# Designing a minibinder for a bacterial reactive intermediate/imine deaminase

The target is a bacterial reactive intermediate/imine deaminase: MVAGELVFTSGQIGIDPKTSEMVEGGFEAQAEQVLRNLAAVLEAAGSDMSQVLKTTVFLADMDDFNKMNEIYRRHFKEDPPARSTVQVARLPRNARIEIEAVALVRK

The starting binder, our first parent sequence: SKVERLVEMLRARGFEEIEVEEDEAGNTTVTAYVVDDAGIRYRAVLFLDPDGNVVDAKFIRLN

Co-folded model of the target and the binder:
Amino acid sequence: MVAGELVFTSGQIGIDPKTSEMVEGGFEAQAEQVLRNLAAVLEAAGSDMSQVLKTTVFLADMDDFNKMNEIYRRHFKEDPPARSTVQVARLPRNARIEIEAVALVRK
Amino acid sequence: SKVERLVEMLRARGFEEIEVEEDEAGNTTVTAYVVDDAGIRYRAVLFLDPDGNVVDAKFIRLN
Repeated sequence: MVAGELVFTSGQIGIDPKTSEMVEGGFEAQAEQVLRNLAAVLEAAGSDMSQVLKTTVFLADMDDFNKMNEIYRRHFKEDPPARSTVQVARLPRNARIEIEAVALVRK
Repeated sequence: SKVERLVEMLRARGFEEIEVEEDEAGNTTVTAYVVDDAGIRYRAVLFLDPDGNVVDAKFIRLN
């Protein structure tokens, strides 16, 4: 949803946009794909990863936090957004990770 | 209303202490707070025009 200068993305999971299937390769592969999908959704809305103010990361298992963090910071380098990380009982399609963001539209 | 919907969306994303203030010209300021994983507290200040569109935003680290 775009509300003037703000974009609220839906939660992104590790679905390969070409195949519409969850990527193989475990948590790390899903996390990489989620961040690429998030970047694509932001670009389509006139935003980008540098404009993100806050993310919420949903994990199926908090034991994946360190793996998540290593991959996440490669996609949010300077001035990283505020981040909340929560463990949930289950994600759509049995995903291991889901990320949603609030961002500004580029001027 | 657009303001009410914006407040609902902010709350759903973990923002709390949400305050809405309208000036005499019908411009609205929405102030909200969120604390991230590292315990860093932020203030979001959203400026809305009389039609309820966000026309500017500030996101300020407090600690």

All structures and binding outcomes here are computed predictions, not laboratory measurements.

## The binder's helix and loops

Problem: Does M9L strengthen, weaken or preserve binding?

Solution: It weakens binding greatly, by this estimate. In the binder's helix, Met9 rests against target Met1 and Phe8, whereas leucine yields no reliable bound structure. Both are hydrophobic, so shape or reach may matter.

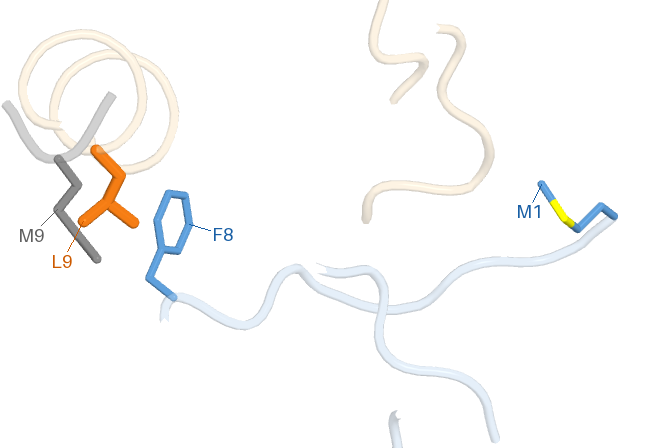
M9L beside target Met1 and Phe8, with the old side chain gray, the new one orange and target residues blue. Dashes in these pictures mark polar contacts in a single prediction; a bond that most other predictions lack is treated as absent in the text.

Problem: Is M9I/V34E/D36W/V54I worth making?

Solution: Probably not; binding is predicted to fall sharply. The original residues span the interface, meeting target Met1, Phe8, Lys54, Ala82, Arg83 and Glu5. The variant cannot be placed with confidence, and no single substitution can be blamed.

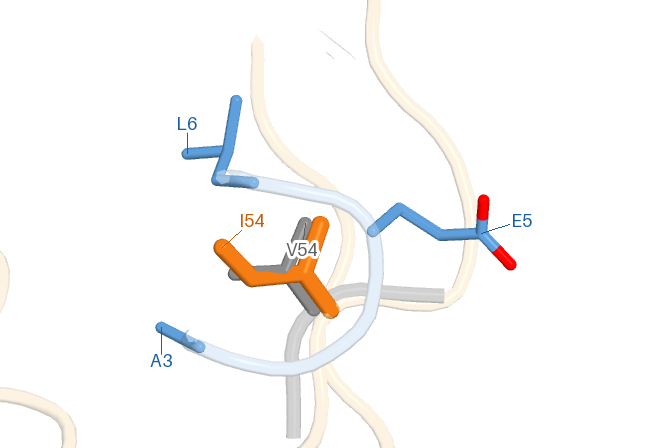
V54I, overlaid on the parent's pose, near target Ala3, Glu5 and Leu6.

Problem: How would you tag F59Y: better, worse or tie?

Solution: Far worse, as predicted binding goes. Binder loop residue Phe59 lies against target Leu53 and Ala82. Tyrosine leaves the pose uncertain, perhaps because its hydroxyl suits these nonpolar neighbors poorly.

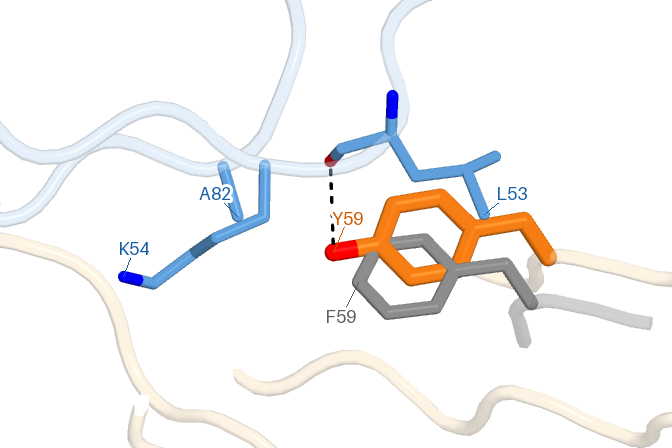
F59Y with target Leu53, Lys54 and Ala82.

Problem: What is your best estimate for F59H?

Solution: Weaker binding is predicted. The smaller, more polar ring keeps target Leu53 but loses Ala82. Binder Asp37 also loses its contact with target Ser84 and its hydrogen bond to the Thr85 backbone, suggesting that the disturbance spreads.

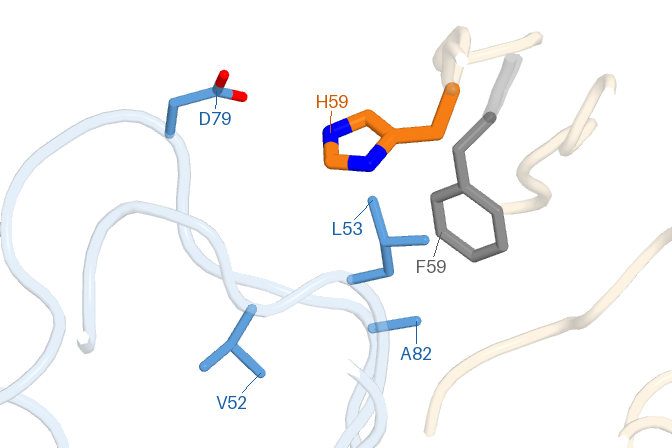
F59H with target Val52, Leu53, Asp79 and Ala82.

Problem: Would L6F/V35I pay off?

Solution: Probably not; a large drop in binding is expected. Binder Leu6 leans on target Phe8, while binder Val35 only grazes target Ser84. No convincing complex emerges afterward. A bulkier ring might crowd the helix, but neither substitution is isolated.

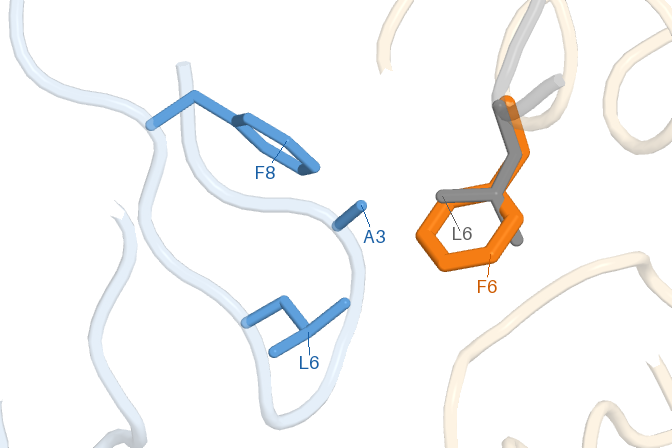
L6F, overlaid on the parent's pose, near target Ala3, Leu6 and Phe8.

Problem: Better, worse or tie for V35Q/F59L?

Solution: Worse, the prediction says. Binder Gln35 still only brushes target Ser84, and binder Leu59 keeps target Leu53 but loses Ala82. As with F59H, binder Asp37 gives up contacts with target Ser84 and Thr85, a possible shared cause.

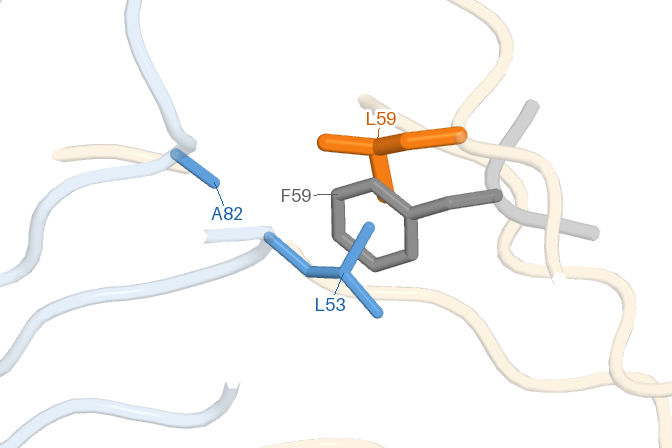
F59L with target Leu53 and Ala82.

Problem: Would you expect V54H to strengthen, weaken or preserve binding?

Solution: Weaken it, by this estimate. Binder loop residue Val54 forms a backbone-to-backbone hydrogen bond with target Glu5, and histidine gives no dependable pose. Its backbone could make the same bond, so that contact alone does not explain the loss.

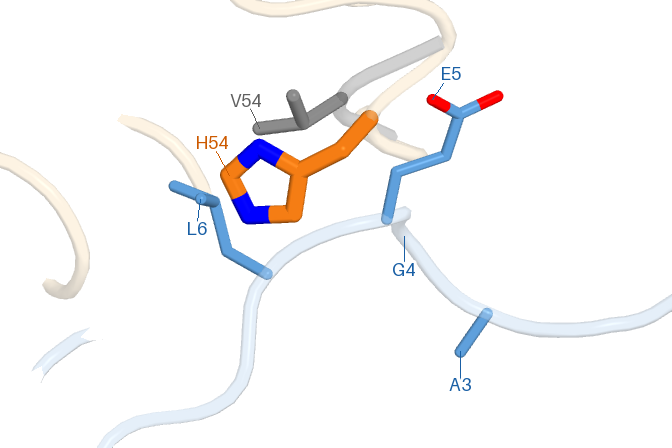
V54H with target Ala3, Gly4, Glu5 and Leu6.

## Around the target's Phe8

Problem: Is M9E worth a try?

Solution: Probably not; binding is predicted to fall. Binder Glu9 keeps target Phe8 but loses Met1, a hydrophobic partner ill suited to a charge. The penalty is milder than leucine's, so hydrophobicity is unlikely to be the whole story.

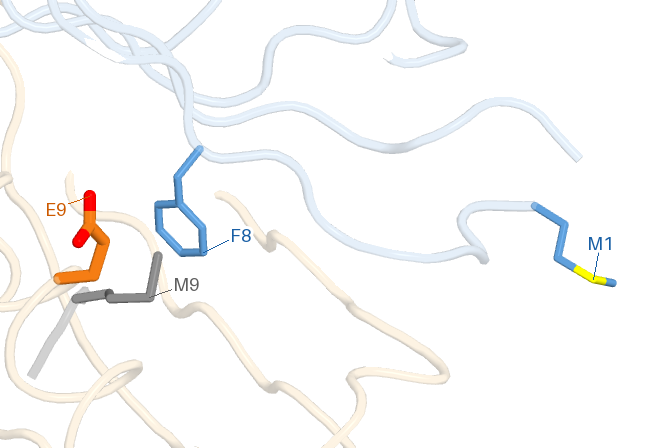
M9E with target Met1 and Phe8.

Problem: Which tag fits R13H: better, worse or tie?

Solution: Better, in the prediction. In the binder's helix, Arg13 forms a salt bridge with target Glu100 and hydrogen bonds to the backbones of target Thr9 and Ala101. His13 gives these up but keeps its packing against target Phe8, Glu100 and Val102 and its backbone hydrogen bond to target Lys54. It also settles against target Ala101, while binder Val54 gains target Ala3.

A compact ring may fit this strand surface well enough to outweigh the lost polar bonds. R13H joins the parent sequence.

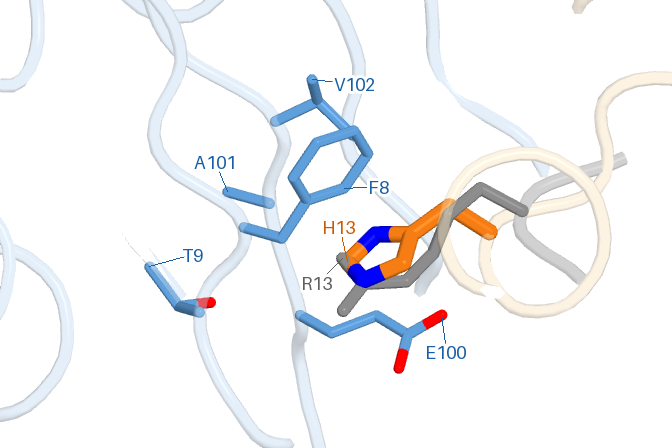
R13H with target Phe8, Thr9, Glu100, Ala101 and Val102.

## Near the target's Glu5 and Arg83

Problem: Does D56A make binding stronger, weaker or no different?

Solution: Much weaker, by this estimate. Binder strand residue Asp56 sits near target Glu5, so alanine should relieve repulsion between like charges. Yet no trustworthy pose results, which the contacts do not explain.

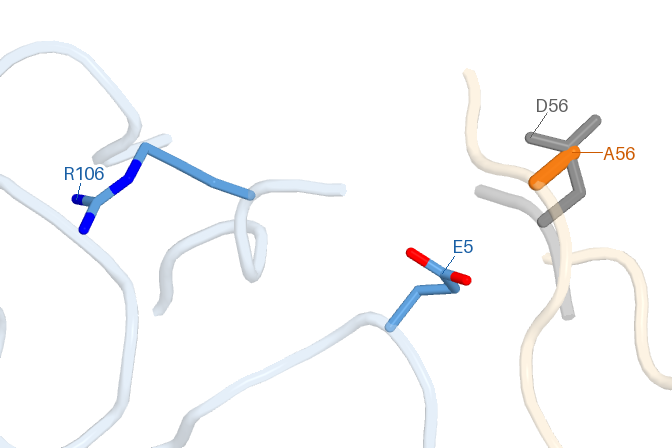
D56A with target Glu5 and Arg106.

Problem: Is L10M/D36V/D37S/Y42M worthwhile?

Solution: Probably not; predicted binding drops steeply, and the pose becomes uncertain. Binder Leu10 originally meets target Phe8, while binder Asp36 and Tyr42 share target Ala82. Binder Asp37 forms a salt bridge and a backbone hydrogen bond with target Arg83, plus hydrogen bonds to target Thr85. Serine cannot supply that charge, though any of the substitutions could contribute.

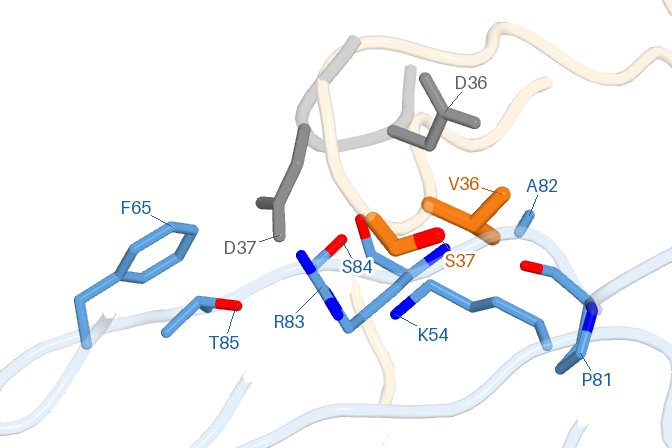
D37S and D36V, overlaid on the parent's pose, near target Ala82, Arg83, Ser84 and Thr85.

Problem: Is D36E/V54F better, worse or a tie?

Solution: Far worse, as modelled. Binder Glu36 keeps target Arg83 but loses Ala82. Binder Phe54 spreads over target Gly4, Glu5, Leu6 and Leu104, giving up Ala3 and the backbone bond to Glu5. Although binder Val35 gains a hydrogen bond to target Ser84, binder Leu46 and Phe59 lose target Leu6 and Ala82, respectively. The larger side chains may shift how the binder sits.

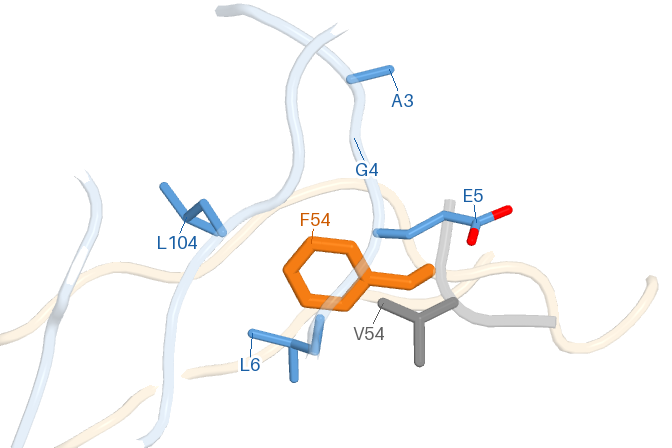
V54F with target Ala3, Gly4, Glu5, Leu6 and Leu104.

## The hydrophobic face and its rim

Problem: What would you estimate for R5L/L6I/L46I/F59M?

Solution: Stronger binding is predicted. Binder Leu5 keeps target Met1, now with a nonpolar side chain, and binder Ile6 trades target Phe8 for Ala3. Binder Ile46 retains target Leu6. Binder Met59 holds target Leu53 and loses Ala82, but this time binder Asp37 keeps its contacts. The hydrophobic surfaces may match better overall, and all four substitutions enter the parent sequence without individual credit.

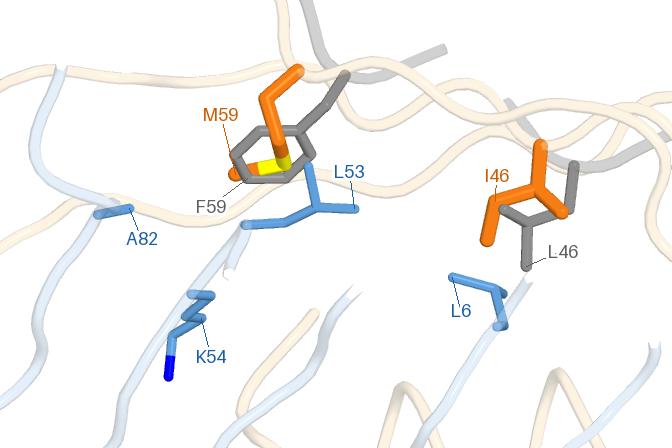
F59M and L46I with target Leu6, Leu53, Lys54 and Ala82.

Problem: Is L10V/I60P worth it?

Solution: Probably, yes; a gain in binding is predicted. The smaller binder Val10 still reaches target Phe8, while binder loop position 60 has no lasting target contact before or after. Binder Ala57 gains target Leu6, and binder Ile6 loses target Ala3. Repacking or a loop stiffened by proline could be responsible. Both substitutions carry forward.

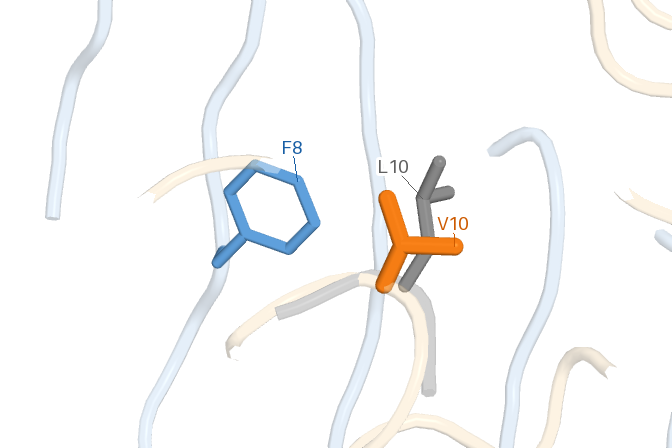
L10V with target Phe8.

Problem: Better, worse or tie for L5Q/Y42L/V54Y/V55A?

Solution: Far worse, by prediction. In the parent sequence, Leu5 meets target Met1 and Tyr42 meets target Ala82. Binder Val54 lies against target Ala3 and Leu6, and binder Val55 skims target Glu5. The variant has no reliable pose. Every trial enlarging position 54 has fared poorly, although only V54H isolates it.

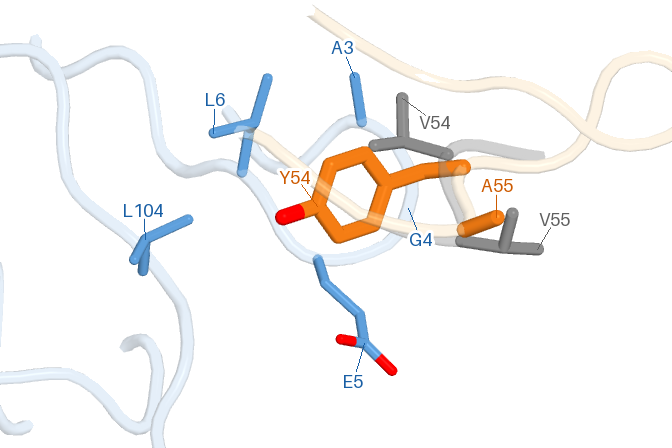
V54Y and V55A, overlaid on the parent's pose, near target Ala3, Gly4, Glu5, Leu6 and Leu104.

Problem: Does F15Y/D56S strengthen, weaken or preserve binding?

Solution: It weakens binding greatly, by this estimate. Binder Tyr15 rests on target Lys54 just as phenylalanine does, and binder Ser56 loses only a glancing contact with target Glu5. These contacts explain little, but D56A makes the loss of aspartate a suspect.

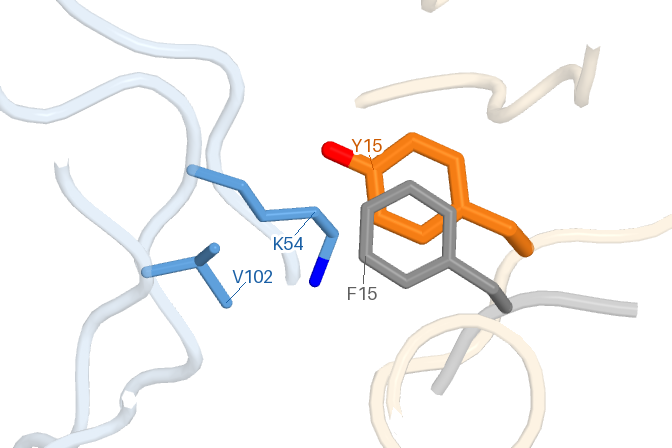
F15Y with target Lys54 and Val102.

## The whole interface

The best design carries R5L/L6I/L10V/R13H/L46I/F59M/I60P and is predicted to bind far better than the start: SKVELIVEMVRAHGFEEIEVEEDEAGNTTVTAYVVDDAGIRYRAVIFLDPDGNVVDAKMPRLN

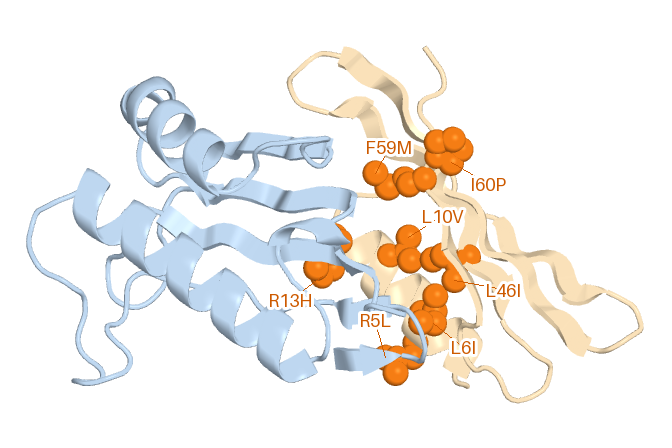
The final complex, with the target pale blue, the binder pale orange and substituted side chains as orange spheres.

The predictions favor a binder helix that covers target Met1 and Phe8 with nonpolar Leu5, Met9 and Val10, and sets a compact His13 against target Phe8, Glu100 and Val102. Binder Phe15 and Val34 lie on target Lys54, binder Ile46 and Ala57 on target Leu6, and a flexible, hydrophobic binder Met59 on target Leu53.

They also favor keeping binder Asp36, Asp37 and Tyr42 along target Ala82 to Thr85, with Asp37 supplying charge and hydrogen bonds, and a small binder Val54 whose backbone pairs with target Glu5. On the binder, they argue against replacing Met9, enlarging position 54, putting polar rings at 59, or removing Asp56, however dispensable it looks.